# A helical minibinder against a Drosophila CHHC U11-48K-type domain-containing protein

Target sequence: MSYYEFGTCPYNPDHRIMLFRMPGHIVKCQKNYRGPPLQICKYNATHRVLDMEEHLKECTYYRNFIDSQAMQIALTMRKAPILDDGSDTNTEL

Starting binder, 76 residues: SESDEEDLDDLDDHIEVLKEINEQNDGEYQEVVDIGEEAKKSKATKKVISKLRAAIQKYGMLKEILESIIFLLEAL

Computed backbone of the complex, before any changes:
């Protein structure tokens, strides 16, 4: 869905790369990186960050994971029977 | 800045990401690397796509990489 949106490379902020290309770009770009080692996000391996806990506060993949769990719980509650005690009474039409 | 997109095979590059992650995790993701290599040869078969989607569920941190691979396979 957002495949054609641009993201910023975690290794070089001058690099704006389409999101679907980002994984391959990161492999190539990190070879020129000279800063402190970046941590790989547990929810998206293309997220390379210095501070994982601060990153997770803004990580869309982490938020989607949490929202997906919440949706699963909501779907379980939606299955609670709300039976229409409706009648089989035929109306004339 | 516009010269890098002509003949690069993004699929190969994405599979290199899987190999890097597999090496960093002592071979834990070799299964996924093997699926990626299969995808390079067999294209967007239903079987390969299904394997990639199953890997997404099992290895959630690889989701964006694997979805990008699926996207590339289906666009090719």
């Amino acid at each position: 869905m957002s495949y054609y949106e641009f993201g910023t490379c975690p290794y070089n902020p001058d690099h704006r790369i389409m999101l679907f290309r980002m994984p391959g770009h990161i492999v190539k770009c990190q070879k020129n990186y000279r800063g402190p080692p970046l941590q790989i996000c547990k929810y998206n391996a293309t997220h390379r960050v210095l501070d994982m806990e601060e990153h997770l506060k803004e990580c869309t993949y982490y938020r989607n994971f949490i929202d997906s769990q919440a949706m699963q719980i909501a779907l379980t509650m939606r299955k609670a029977p709300i039976l229409d005690d409706g009648s089989d009474t035929n109306t004339e039409l | 800045s516009e010269s890098d997109e002509e003949d690069l095979d993004d699929l190969d590059d994405h599979i290199e990401v899987l190999k890097e992650i597999n090496e960093q995790n002592d071979g834990e993701y070799q299964e996924v690397v093997d699926i990626g290599e299969e995808a390079k040869k067999s294209k967007a078969t239903k079987k390969v796509i299904s394997k990639l989607r199953a890997a997404i569920q099992k290895y959630g941190m690889l989701k964006e990489i694997l979805e990008s691979i699926i996207f590339l396979l289906e666009a090719l």

The site centres on a helical stretch of the target, where F20, P23, G24 and V27 form a nonpolar surface flanked by the positive charges of R21 and K28. Beside it lie the target's loop from I40 to R48 and its tyrosines Y3, Y4 and Y61. The binder meets this surface with helices 1 and 4.

All structures and binding effects here are model predictions, and experiments might show something different. Each mutant is compared with the parent, the best design so far, and every swap is in the binder.

## The two contact helices

First comes D13T+E16L, and the predicted call is essentially no effect on binding. Binder T13 still rests against target G24 and K28 but gives up the aspartate's salt bridge to K28, while L16 settles onto target V27, which the glutamate only grazed. The loss and gain may cancel. The parent stays.

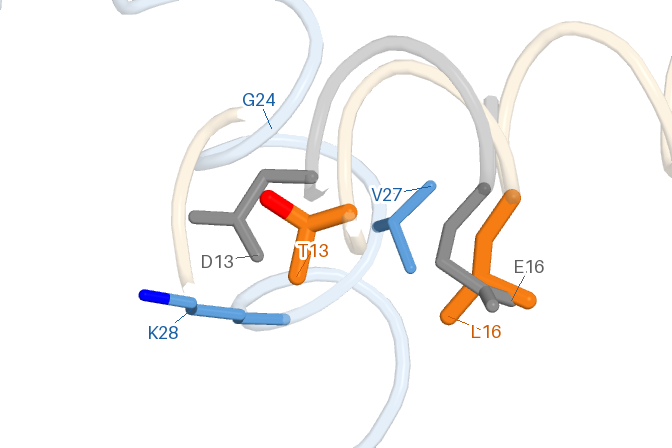
D13T+E16L beside target G24, V27 and K28, with old side chains gray, new ones orange and target residues blue. These views use one predicted model apiece and draw its polar contacts as dashes; some don't hold up in repeat predictions, and the text doesn't count them.

H14D+E64K+F71K on the binder sends predicted binding far below the parent's. In the parent, H14 hydrogen-bonds to the backbone of target F20 and G24, E64 lies against target Y61, and F71 sits among target Y3, Y4 and F20. The mutant cannot be placed reliably, plausibly because two well-fitted rings give way to charged groups.

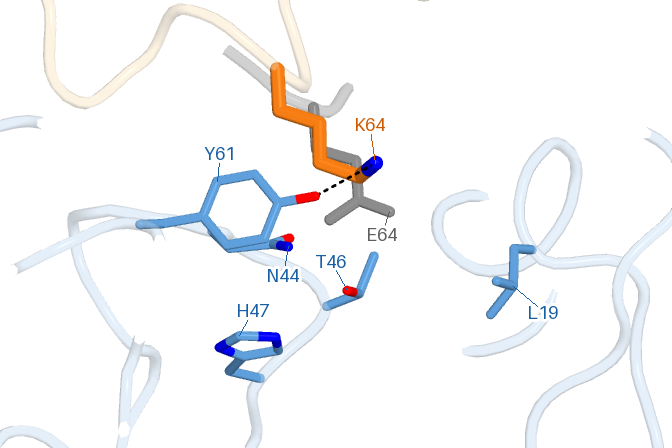
E64K near target N44, T46 and Y61.

Mutant E20K+I21P+I65V shows a large loss in predicted affinity, and its position is uncertain. Binder E20 normally pairs with target R48 and hydrogen-bonds to Q30, so lysine probably brings repulsion. Proline may distort helix 1 where I21 meets target A45, and valine shortens the side chain reaching target P23 and T46.

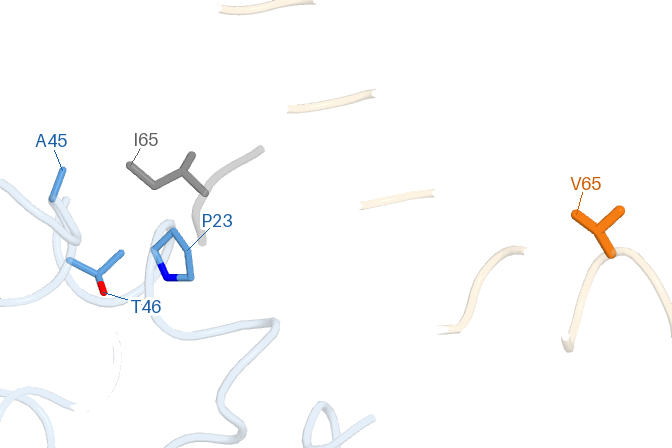
I65V laid onto the parent's pose, with target P23, A45 and T46.

With H14F+M61Y+L72F, modelled affinity falls and no dependable pose emerges. Phenylalanine cannot make the hydrogen bonds of binder H14. The other new rings may fit poorly where M61 lies along target K42, Y43 and A45 and where L72 meets target F20.

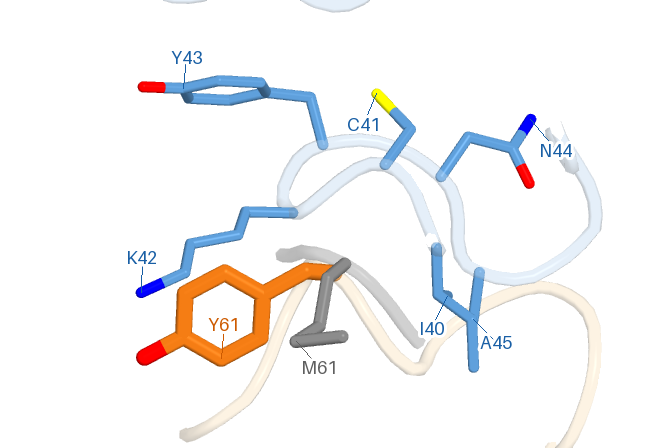
M61Y beside the target loop from I40 to A45.

## Helix 1 along target R21, K28 and I40

For D10Y+E16L, the predicted strength of binding grows, and this mutant becomes the parent. Binder position 10 trades a salt bridge with target R21 for a ring lying across R21, G24 and H25, while L16 only brushes target V27. The added ring surface is a plausible reason, though the swap is not tested alone. The whole binder also shifts: its V17 moves from target V27 to I40, and its E20 loses the bond to target Q30.

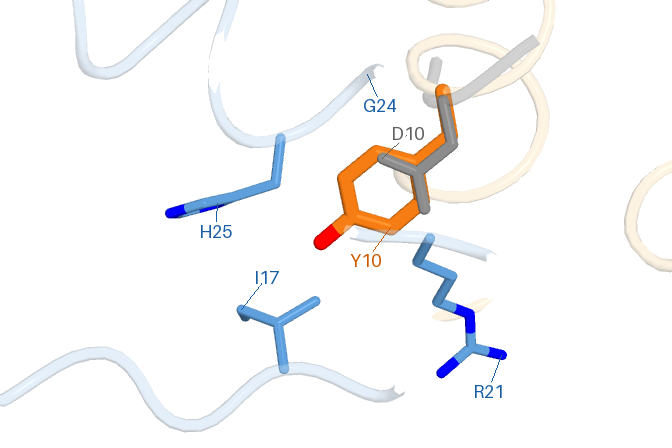
D10Y with target R21, G24 and H25, the old binder laid onto the new pose.

Next is D9W+Y10W+H14F, and the predicted call is much weaker binding. In the parent, D9 touches target K28, while Y10 and H14 sit close around target R21 and G24. There is no trustworthy structure for the mutant, but crowding and the loss of the histidine's hydrogen bonds are both candidates.

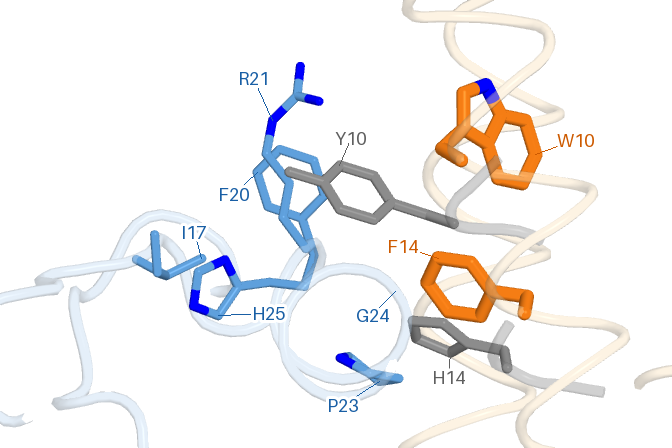
H14F and Y10W among target F20, R21, P23, G24 and H25.

Y10D+D13I+Q24T puts computed binding far below the parent's and leaves the pose unsettled. The swaps remove the tyrosine ring, the salt bridge to target K28, and the glutamine that reaches the backbone of target I40. Their shares of the loss cannot be separated.

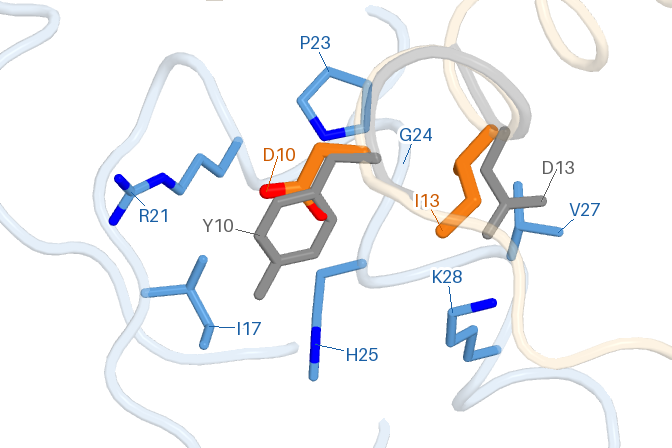
Y10D and D13I laid onto the parent's pose, with target R21, G24, V27 and K28.

Mutant D9N+I21W gives a large loss in modelled affinity. Binder N9 lets go of target K28, while W21 keeps the isoleucine's contacts with target I40 and K42 and adds A45. Binder Y10 meanwhile slips off target G24 and H25. With contacts both gained and lost, the size of the drop is not obvious from the structure.

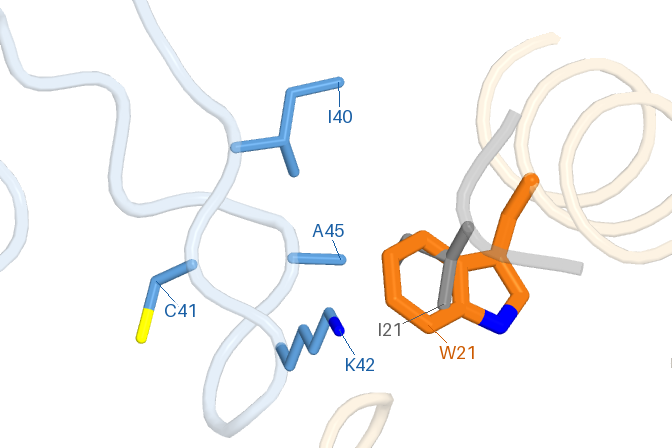
I21W against target I40, C41, K42 and A45.

## Helix 4 and the target loop

With Y29H+L72A, predicted affinity falls steeply. The parent's Y29 reaches from helix 2 to hydrogen-bond with target K42, and its L72 covers target F20. The mutant has no reliable placement, but both new side chains are shorter and may fail to reach those partners.

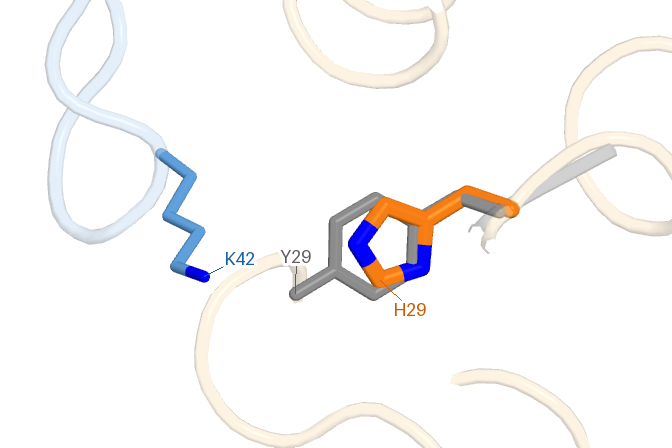
Y29H laid onto the parent's pose, with target K42.

For D13P+E64P, the expected strength of binding shrinks drastically, with no clear pose. Binder D13 had paired with target K28, and E64 had rested on target Y43 and Y61. Proline lacks the amide hydrogen that a helix relies on, so both contact helices probably suffer.

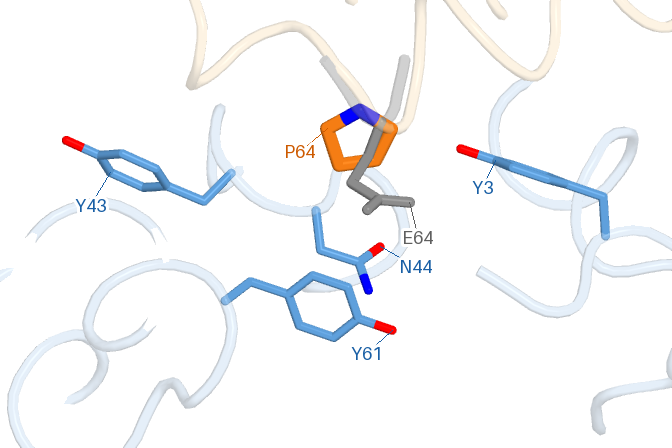
E64P laid onto the parent's pose, with target Y3, Y43, N44 and Y61.

On V17R+M61L+F71Y, the predicted call is much weaker binding. The parent's V17 touches target I40, its M61 touches target K42, Y43 and F65, and its F71 fills the aromatic cluster. The mutant's geometry is uncertain. Arginine beside a basic loop, a branched replacement for methionine and an extra hydroxyl among the rings could each be costly.

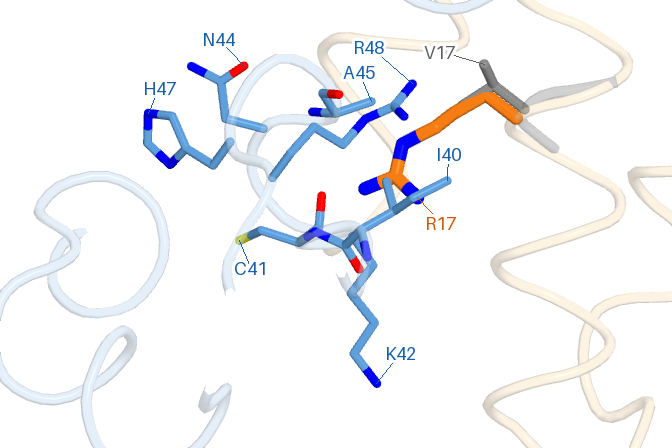
V17R near target I40, K42, A45 and R48.

D7L+V17N+I21V brings predicted binding up, and all three swaps carry forward. The pose shifts again. Where valine touched target I40, binder N17 now lies against target P23 and V27 and hydrogen-bonds to the P23 backbone and R48. Binder position 21 moves from target I40 and K42 to A45, while L7 gives up a salt bridge to target R21 and finds no steady partner. The new hydrogen bonds may help, but so may the reseating as a whole.

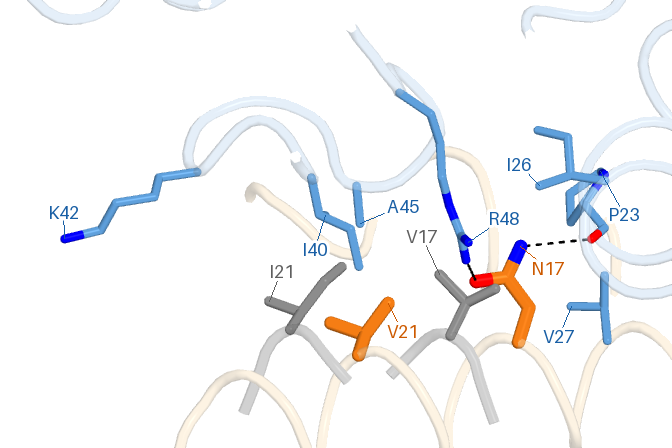
V17N and I21V with target P23, V27, I40, A45 and R48.

## The surface around target F20 and G24

Mutant D13E+Q24A+S68W shows a large loss in computed affinity and cannot be positioned with confidence. Binder S68 sits close against target F20 and P23, where tryptophan probably has too little room. The other swaps lengthen the acid paired with target K28 and trim the side chain touching target I40.

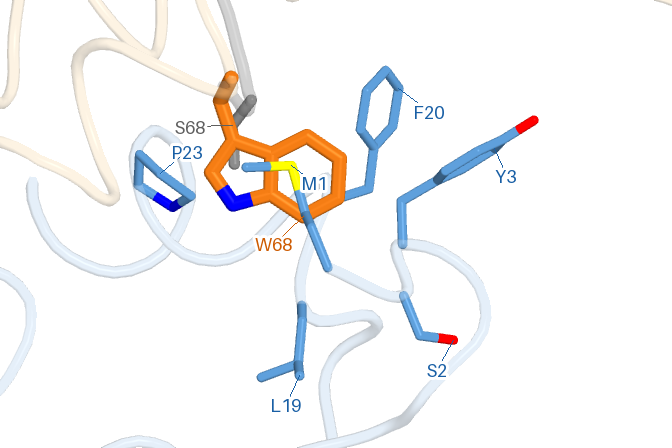
S68W among target Y3, L19, F20 and P23.

With Y10D+D13G+L72I, predicted affinity rises, making this the parent. Binder D10 regains its salt bridge with target R21, and I72 keeps the contact with target F20. G13 only skims the target, but binder D9 takes over the pairing with target K28, and L7 now reaches target F20. Glycine may let the helices sit closer. Y10D also appeared in a much weaker mutant, so its surroundings seem to matter.

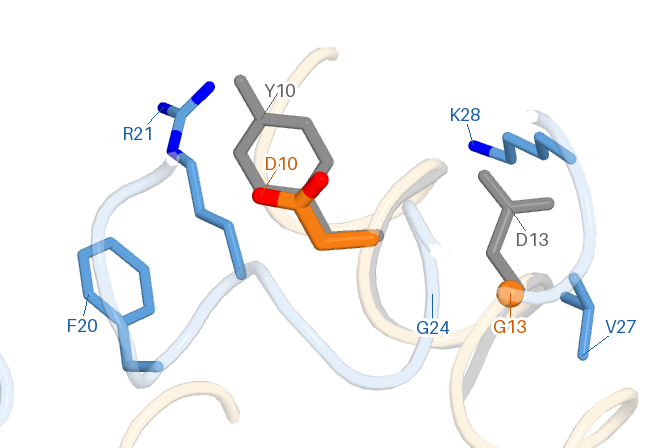
Y10D and D13G with target F20, R21, G24, V27 and K28.

For L7F+S68I+F71I, the modelled strength of binding shrinks sharply. Binder F7 stays on target F20, but I68 exchanges target P23 for Y3, and I71 keeps only target Y3, losing Y4 and F20. The binder shifts, and its H14 loses the bond to the target G24 backbone. Branched side chains on this face of helix 4 may spoil the fit.

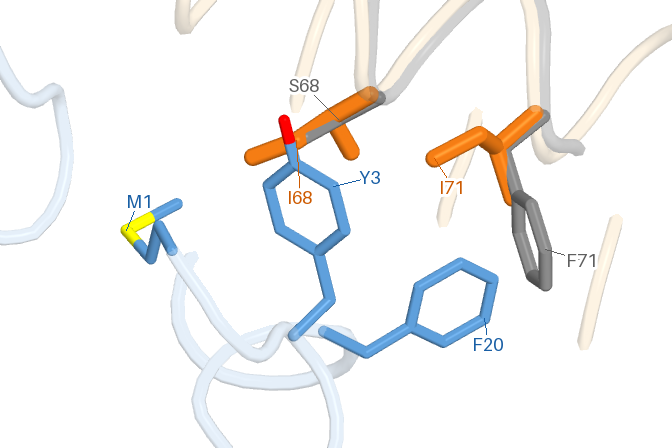
S68I and F71I with target M1, Y3 and F20, the old binder laid onto the new pose.

## The rim and the patch between target V27 and R48

For L16E+S42N+E64Q, the predicted call is no real change, and the parent stays. Binder position 16 only grazes target V27 either way, and position 42 has no steady partner. Q64 leaves target M1 and Y61 to hydrogen-bond with N44 and T46, apparently an even trade.

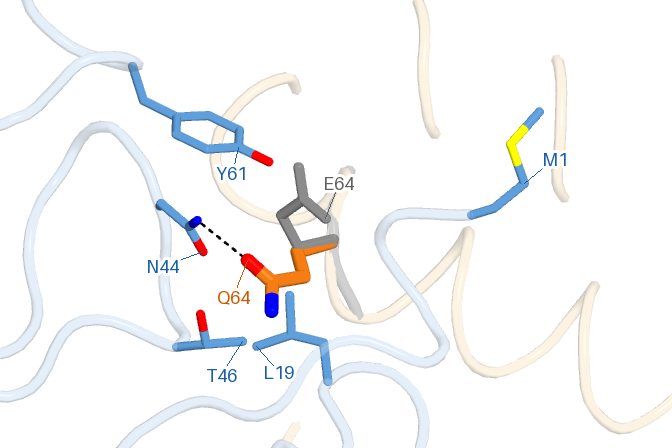
E64Q with target M1, N44, T46 and Y61.

E6D+N17L leaves predicted binding about level with the parent's and is not kept. The shorter binder D6 loses the salt bridge to target R21. L17 gives up the asparagine's hydrogen bonds but still covers target P23 and V27, and binder L16 closes onto V27 too. Nonpolar packing may make up for the lost polar contacts.

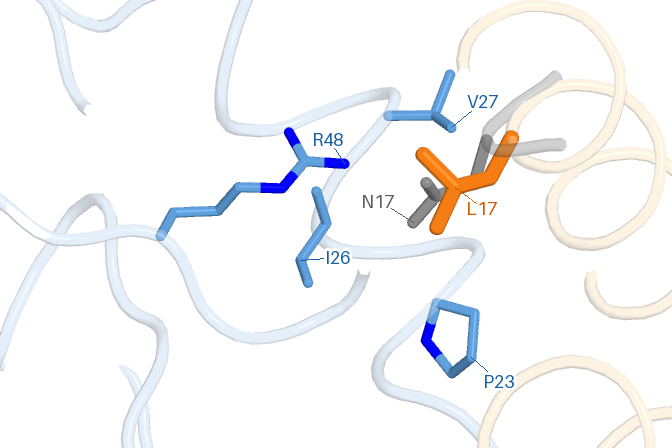
N17L with target P23, I26, V27 and R48.

Mutant Q24W+I72V gives a loss in predicted affinity. Binder W24 touches target I40 just as glutamine did, whereas V72 hardly reaches target F20, and binder L7 loses that ring as well. Uncovering F20 seems the likelier cause, though neither swap is isolated.

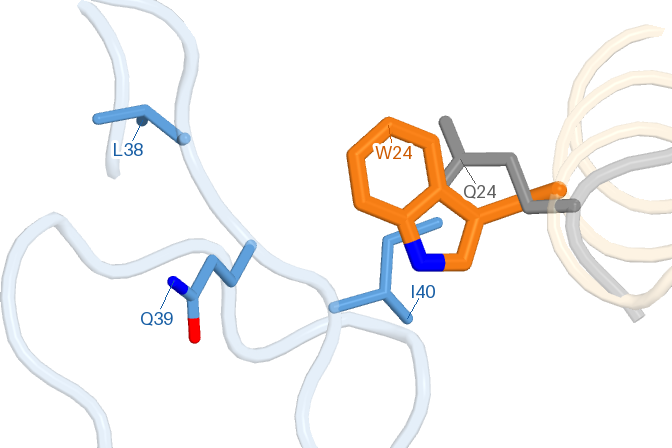
Q24W beside target L38, Q39 and I40.

With N17L+E20Q, computed affinity stays about where it was, and the parent is retained. Binder L17 again keeps the packing on target P23 and V27 without the hydrogen bonds. Q20 still bonds to target Q30 and replaces the salt bridge to target R48 with a hydrogen bond, suggesting that a neutral polar group can serve here.

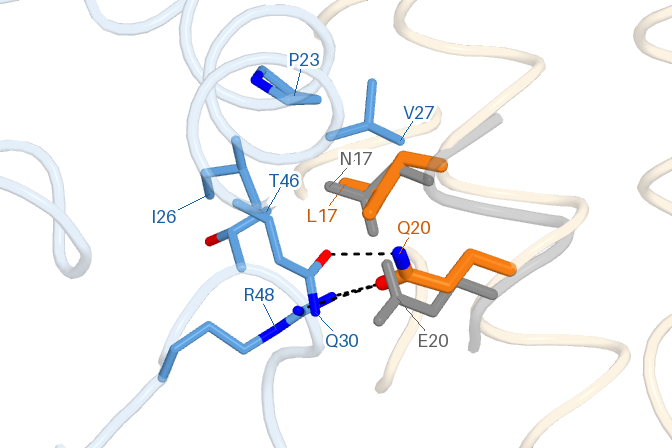
N17L+E20Q with target P23, V27, Q30 and R48.

## The whole interface

The best design of the series carries D7L+D13G+E16L+V17N+I21V+L72I, with position 10 back at aspartate. It is predicted to bind far better than the start, and its interface is modelled with confidence.

Final sequence: SESDEELLDDLDGHILNLKEVNEQNDGEYQEVVDIGEEAKKSKATKKVISKLRAAIQKYGMLKEILESIIFILEAL

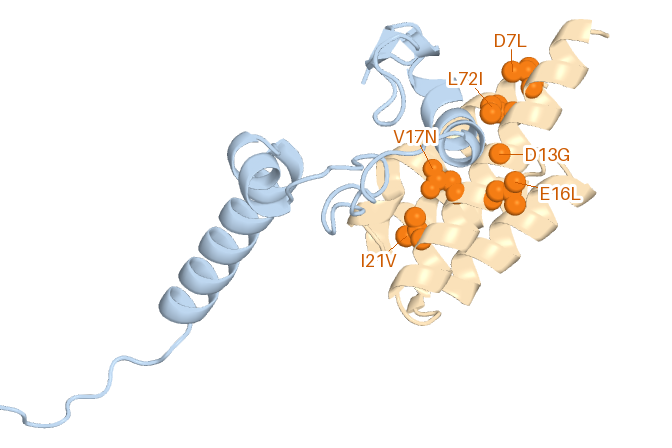
The final complex, with the target pale blue, the binder pale orange and side chains that differ from the start as orange spheres.

Because the swaps come in groups, preferences at single positions are inferences. The predictions favor nonpolar cover for target F20, supplied by binder L7, leucine or isoleucine at 72, and F71, which also meets target Y3 and Y4. They favor keeping binder H14 for its bonds to the target backbone, a small side chain at 68, and M61 and I65 against the target loop. The best design is also compact at binder positions 13 and 21.

Around that core, the predictions favor acids within reach of target R21 and K28, here binder E6, D9 and D10. Binder position 17 accepts asparagine or leucine, and positions 20 and 64 accept glutamate or glutamine. They argue against proline in either contact helix, positive charge facing the target's basic loop, bulky side chains at binder 21 or 68, and shortening binder 72 until it no longer reaches target F20.